Mutations in a nanobody designed against a Christiangramia DUF4174 protein

The target was a DUF4174 domain-containing protein from Christiangramia, and the sequence used may represent a single domain of it.

Target sequence: MKKLLIFVLTLITYSTMTSQSIADFQWKNRLIVVFTDSINSQKFQEQLELFKNEMDGFNDRKLKLIHHLPHKKQIVLPEVSEWQDSSFYKKNKKKKAADFEVILIGLDGGVKLRQYRLVETKEIFDLIDSMPMRQSEIRENN

The binder was a nanobody (VHH) of 112 residues. Both chains are numbered sequentially, without an antibody numbering scheme.

Starting design: EVQLVESGGGLVQAGGSLRLSCVASGITDSLPQAAWYRQPPGNERDWVATILFGVAFYADSVKGRFTVSRDNAKNTLYLQMNSLEPEDTATYYCWDFQLSIWGQGTLVTVSS

Co-folded model of the target and the binder:
Amino acid sequence: MKKLLIFVLTLITYSTMTSQSIADFQWKNRLIVVFTDSINSQKFQEQLELFKNEMDGFNDRKLKLIHHLPHKKQIVLPEVSEWQDSSFYKKNKKKKAADFEVILIGLDGGVKLRQYRLVETKEIFDLIDSMPMRQSEIRENN
Amino acid sequence: EVQLVESGGGLVQAGGSLRLSCVASGITDSLPQAAWYRQPPGNERDWVATILFGVAFYADSVKGRFTVSRDNAKNTLYLQMNSLEPEDTATYYCWDFQLSIWGQGTLVTVSS
Repeated sequence: MKKLLIFVLTLITYSTMTSQSIADFQWKNRLIVVFTDSINSQKFQEQLELFKNEMDGFNDRKLKLIHHLPHKKQIVLPEVSEWQDSSFYKKNKKKKAADFEVILIGLDGGVKLRQYRLVETKEIFDLIDSMPMRQSEIRENN
Repeated sequence: EVQLVESGGGLVQAGGSLRLSCVASGITDSLPQAAWYRQPPGNERDWVATILFGVAFYADSVKGRFTVSRDNAKNTLYLQMNSLEPEDTATYYCWDFQLSIWGQGTLVTVSS
């Protein structure tokens, strides 16, 4: 009788990361997109510091923070993704010479805010909380 | 070729401490965006902590007990684990978000 040698291969489960375009978030998430030219941008790091303790507020508002370089983007909050190829920067960063540009994209995919400075958490949350779609969400959760 | 190598695992009694290290070889600017994960025996890999440019985030189960940090000069990521519990028993993995690579893991066993 020949015994079949069974190799017990330890399967390392790799999380497959799905590539998502900015347009894929329409009707799912609100986005803060921060455009910088360097992965090591000091202004981005300062912006992240302002948001770091606001995860419950981000989740409650379906809000994601995206760091966008000229050819790639990363979701940073509420969870961190791999860097993914993205062409959104070229068509959507309005001030090409600015080293820091921030936009808020609503659920409908429209730009609701554009700034060239750090934005405070209260500023973003108050703007979102004033929107009709946000008011509807609040009523449904009650 | 860039490799991530975890070390510092071992057997420790409950309430004890360990410090894990993850060293990136080959590229001096790796690990500014990095994470620790753990895989308990017979379970899926769970997120533990993330560091982005010195800003740290923690899973609820380890908050206040674990600290993630990075030494830029040594290209090394650390996980300081205090007040260890048997439920912390796992293989701990380092992840680099820029390179999208895993380390090989280091085993931590916490006995009661």

The site on the target comprised helical residues (Q45, L48, E49, K52, M55, D56), strand residues (Q74, V76, L77) and loop residues (I39, N40, N53, V80 to W83). All structures and outcomes described here were computed, and none was measured in a binding experiment.

In the starting design, the binder's CDR2 supplied most of the nonpolar contact: L52 lay against target L48 and V80, F53 against I39, N40 and Q45, V55 against L48, E49 and K52, and F57 against K52 and L77. In CDR3, W95 rested on target E82, F97 on V80 and Q98 on I39. Binder Q33, in CDR1, hydrogen-bonded to target Q74 and W83, and binder S100 to E82. Each variant was made from the running best and compared with it. All mutations were in the binder.

The first variant, F57Y with F97M, ranked far worse than the starting design. It could not be placed reliably on the target, so its contacts were unknown. A hydroxyl had been added to the ring beside target K52 and L77, and a flexible chain had replaced the ring on V80. Either change could have been responsible.

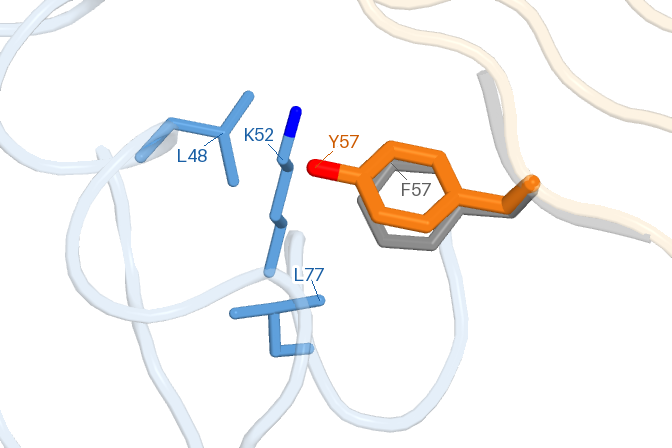
F57Y laid onto the earlier design's pose near target L48, K52 and L77, with the old side chain in gray, the new one in orange and target residues in blue. Dashes in these pictures mark polar contacts in a single prediction; the text goes by what most predictions agree on, which may be fewer bonds.

Combining T50R with F57W gave a variant that ranked worse, again with an uncertain pose. Binder T50 had only grazed target V80, and arginine introduced a long, charged side chain near that nonpolar residue. Tryptophan enlarged the neighboring ring at 57. Their effects could not be separated in this variant.

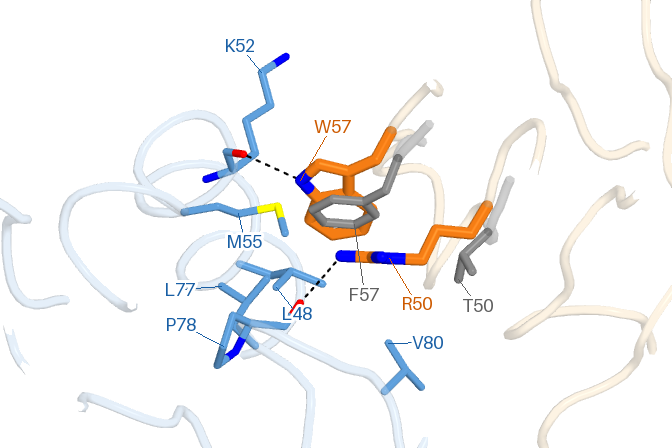
F57W and T50R with target L48, K52, M55, L77, P78 and V80.

F57L alone ranked far worse and yielded no dependable pose. Leucine kept the position hydrophobic, which suggested that target L77 and the aliphatic stem of K52 needed the reach or flat face of an aromatic ring.

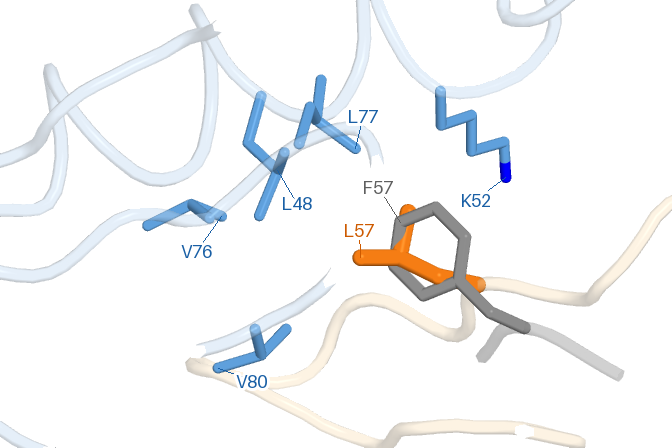
F57L with target L48, K52, V76, L77 and V80.

The pair F53N and V55F ranked far worse, and its placement was unresolved. Asparagine removed the ring that had covered target I39, N40 and Q45, while phenylalanine added bulk where valine had met the helix at L48, E49 and K52. Lost contact, crowding or both were plausible causes.

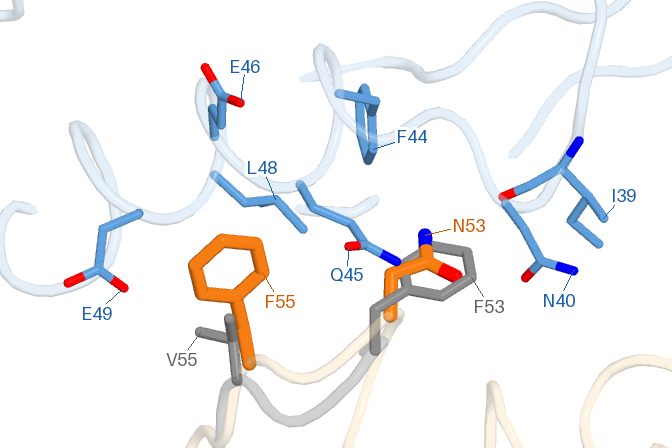
V55F and F53N with target I39, N40, Q45, L48 and E49.

With L52G, the design ranked far worse and had no reliable position on the target. The binder's leucine had bridged target L48 and V80. Glycine probably left a gap between these hydrophobic residues and may also have loosened CDR2.

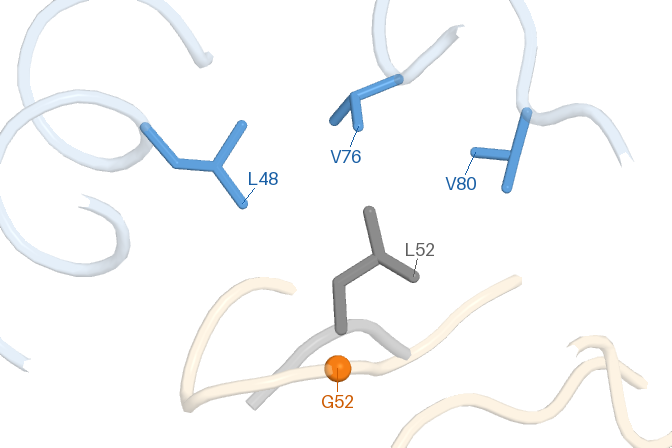
L52G laid onto the earlier design's pose near target L48, V76 and V80.

W95H ranked better and became the running best. Tryptophan had simply leaned against target E82, whereas histidine formed a hydrogen bond with it. A smaller, polar ring appeared to be a more suitable partner for the carboxylate. Elsewhere, binder F57 gained contact with target M55.

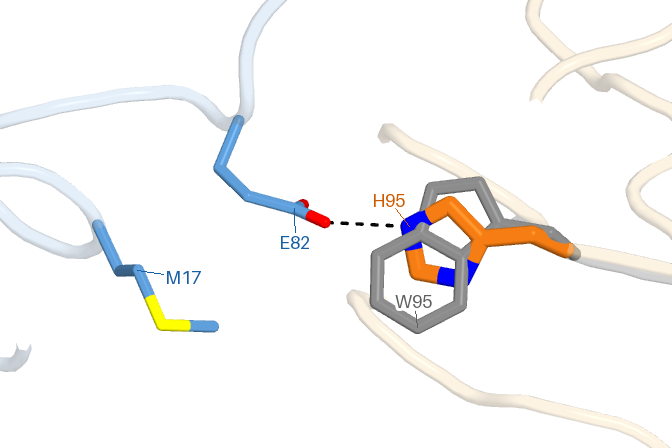
W95H with target M17 and E82.

Made on this background, F97I with S100A ranked worse. F97 had lain against target V80 and S81, but isoleucine only brushed that loop and its neighbors. Alanine lacked the hydroxyl through which S100 had bonded to E82. Both losses were consistent with the result, and neither was isolated.

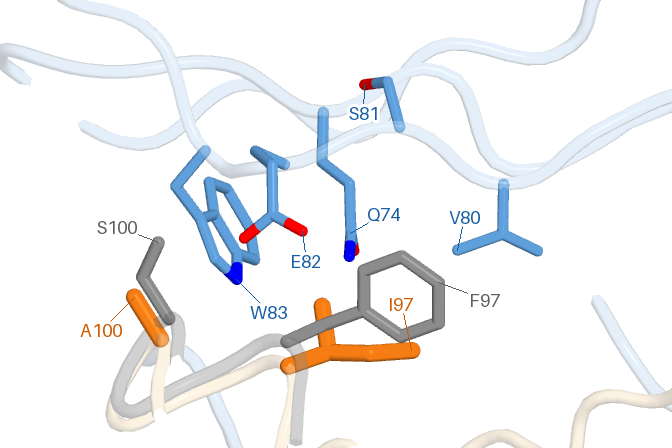
F97I and S100A with target Q74, V80, S81, E82 and W83.

The variant carrying P32L and F97Y ranked better, and both mutations were carried forward. Tyrosine preserved the ring's contact with target V80 and S81. In CDR1, proline had made no consistent contact, and leucine reached only lightly to target N40. That residue also gained a hydrogen bond from binder Q98 and renewed contact with F53. The gain may therefore have come from a small resettling of the loops around N40, though it could not be assigned to either mutation.

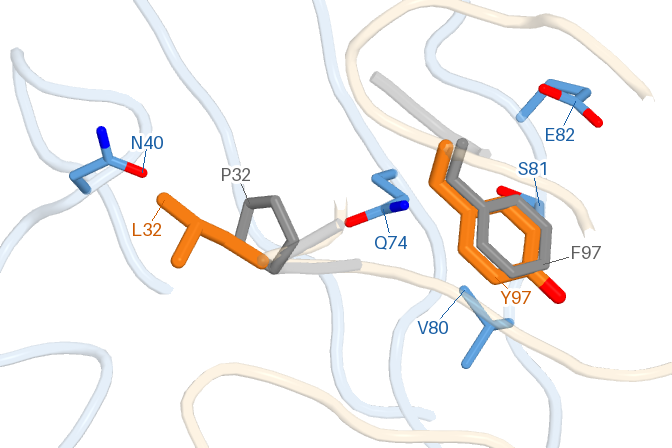
F97Y and P32L with target N40, Q74, V80, S81 and E82.

Together, T50S and H95G ranked worse. The pose shifted, bringing S50 closer to target V80 than threonine had been, while glycine at 95 gave up the hydrogen bond to E82. Binder Q33 left target Q74 and W83 to bond with N40, and F57 lost K52. New framework contacts, from Y37 to the backbone of target V80 and from W47 to E79, evidently did not compensate. H95 may have helped hold the pose, although T50S was a confounding change.

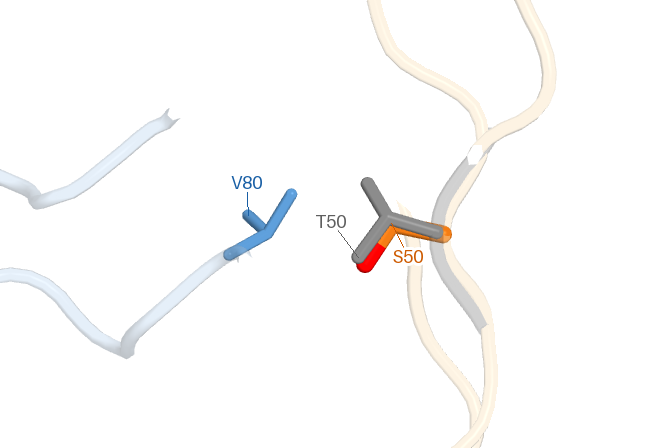
T50S near target V80, with the old binder laid onto the new pose.

F57W, this time alone, ranked better and was retained. Phenylalanine had touched target K52, M55 and L77. The larger indole kept K52 and L77, gave up M55 and extended to L48, V76 and V80, spanning the hydrophobic surface between helix and strand. Around it, binder Q33, F53 and V55 gained contact with target W83, I39 and Q45, respectively, while L52 lost V80, V55 lost K52 and Y97 lost S81. The result pointed to T50R as the likely liability in the earlier pairing, although the background had since changed.

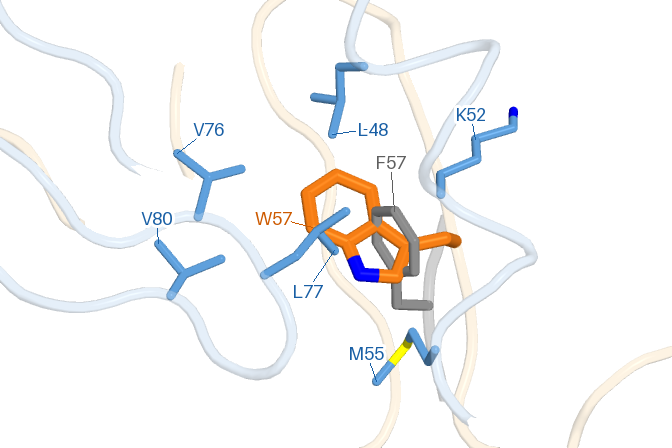
F57W with target L48, K52, M55, V76, L77 and V80.

Against this new running best, V55A ranked far worse. Valine had contacted Q45, L48 and E49 along the target helix, and alanine reached only L48. The valine methyl groups probably filled the space beside the stems of the two polar side chains.

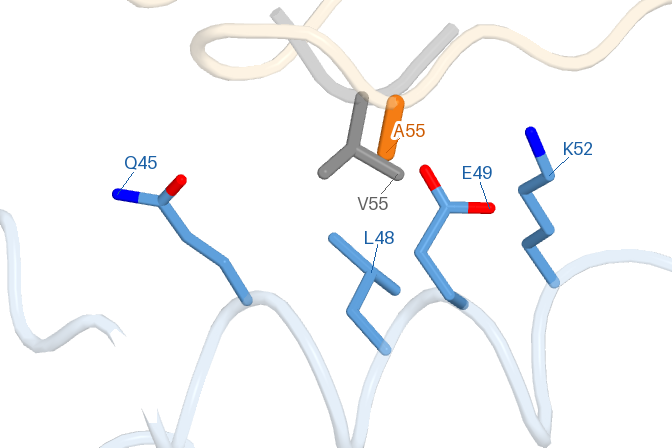
V55A with target Q45, L48, E49 and K52.

T50S paired with Y97A ranked worse. Serine, like threonine, made only glancing contact with target V80, and alanine withdrew the ring that had covered it. Binder W47, L52 and S100 picked up contacts with target E79, V80 and E82, respectively, but V55 lost Q45. The missing ring was the more obvious explanation, though it was not tested alone.

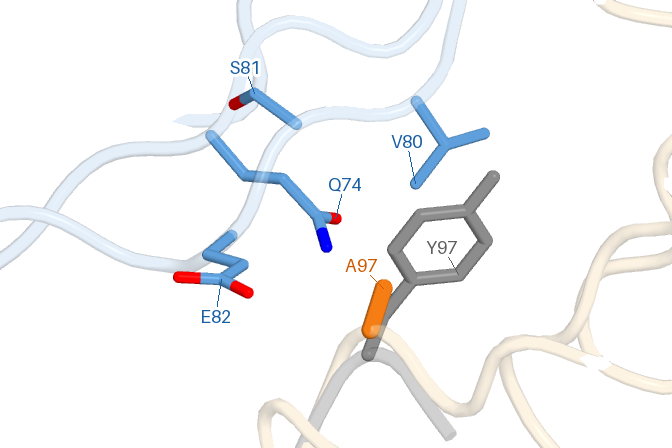
Y97A with target Q74, V80, S81 and E82.

The double mutant L52V and W57A ranked far worse. Binder V52 kept target L48 and exchanged V76 for V80. A57 lost all the contacts of the indole and merely skimmed M55. The surrounding contacts largely reverted to their state before F57W. Emptying the space between helix and strand was the likely main cost, with an unknown contribution from L52V.

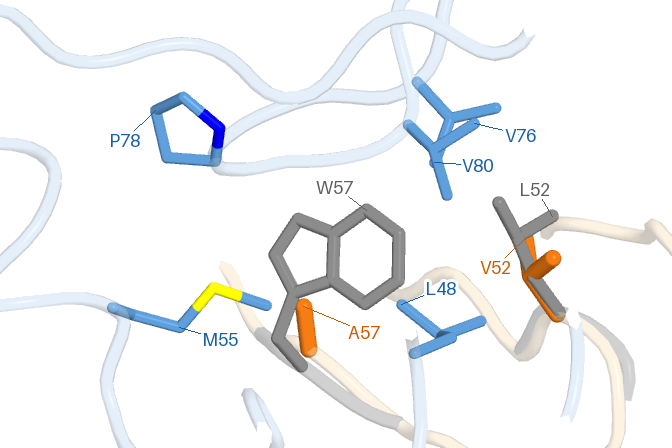
W57A and L52V near target L48, M55, V76, P78 and V80, with the old binder laid onto the new pose.

When V55L was combined with Y97N, the variant ranked far worse, and no trustworthy pose emerged. Leucine may have been too long for the space valine occupied against the target helix, and asparagine offered a small polar amide to the hydrophobic V80. Either could have disturbed the interface.

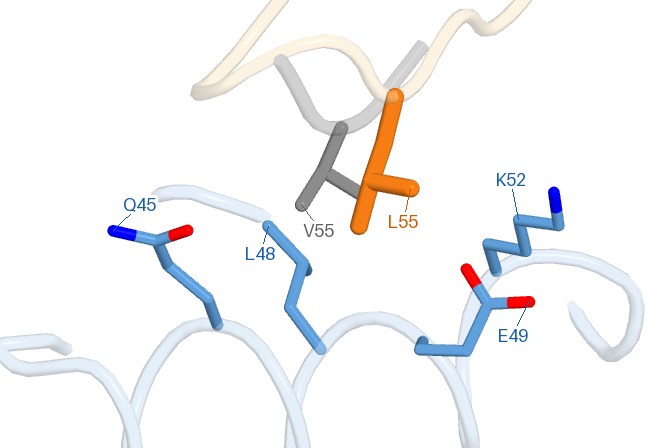
V55L with target Q45, L48, E49 and K52.

The single mutation F53L ranked worse. Leucine retained target N40 and Q45 but fell short of I39, which binder Q33 contacted instead. The ring seemed better able to cover this stretch from loop to helix.

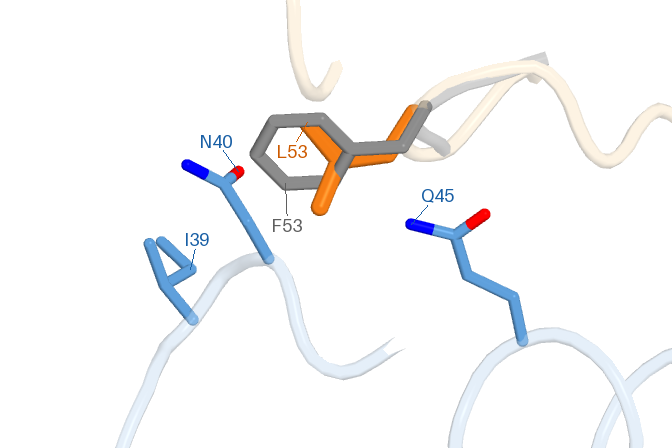
F53L with target I39, N40 and Q45.

Y97M ranked far worse. Methionine still lay against target V80, as tyrosine had, so the contacts did not explain the size of the drop. A rigid ring may have supported the shape of CDR3 in a way that a flexible chain could not.

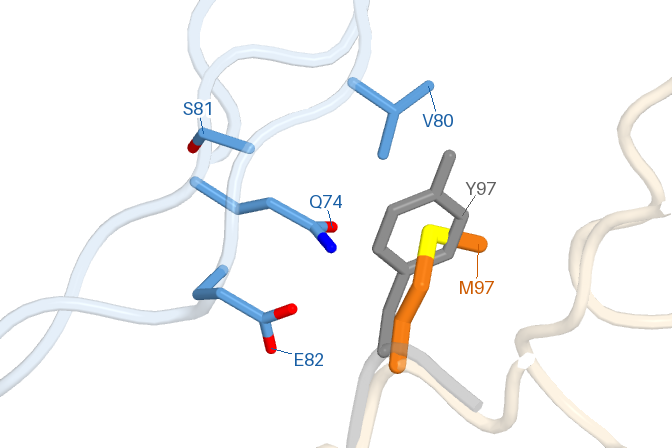
Y97M with target Q74, V80, S81 and E82.

The best design overall carried P32L, F57W, W95H and F97Y. It ranked far better than the starting design, and its interface was predicted with confidence.

Final design: EVQLVESGGGLVQAGGSLRLSCVASGITDSLLQAAWYRQPPGNERDWVATILFGVAWYADSVKGRFTVSRDNAKNTLYLQMNSLEPEDTATYYCHDYQLSIWGQGTLVTVSS

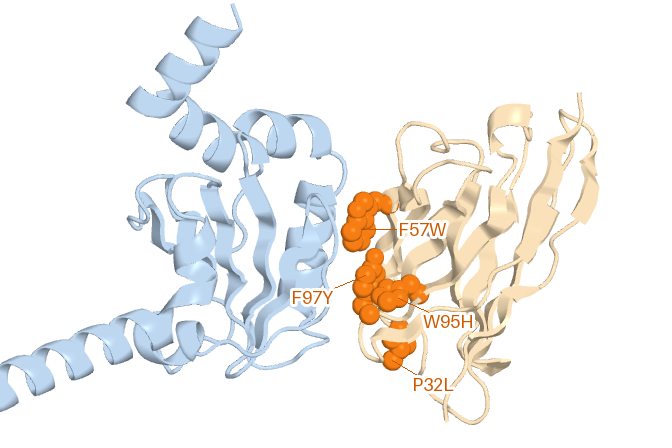
The whole final complex, with the target in pale blue, the binder in pale orange and the side chains that differ from the start as orange spheres.

Taken together, the predictions favored a hydrophobic CDR2 fitted closely to the target's helix and strand. Position 57 did best with tryptophan, spread over target L48, K52, V76, L77 and V80. Leucine suited position 52 beside L48 and V76, and phenylalanine suited 53 across I39, N40 and Q45. Valine appeared to be the appropriate size at 55, since alanine ranked far worse and larger residues, tried only alongside other mutations, did too. In CDR3, the predictions favored an aromatic ring at 97 over target V80 and hydrogen-bonding partners for E82, namely histidine at 95 and, less certainly, serine at 100.

Other contacts in the final model were not probed by mutation. These included the hydrogen bonds from binder Q33 to target Q74 and W83 and from the A56 backbone to K52, the contacts of W47 with M55 and Q98 with I39, and a possibly repulsive approach of binder D60 to target D56. The predictions argued against shrinking the side chains at 52, 55 or 57, replacing the rings at 53, 57 or 97 with nonaromatic residues, and, more tentatively, removing the polar partners of target E82 or placing arginine at 50.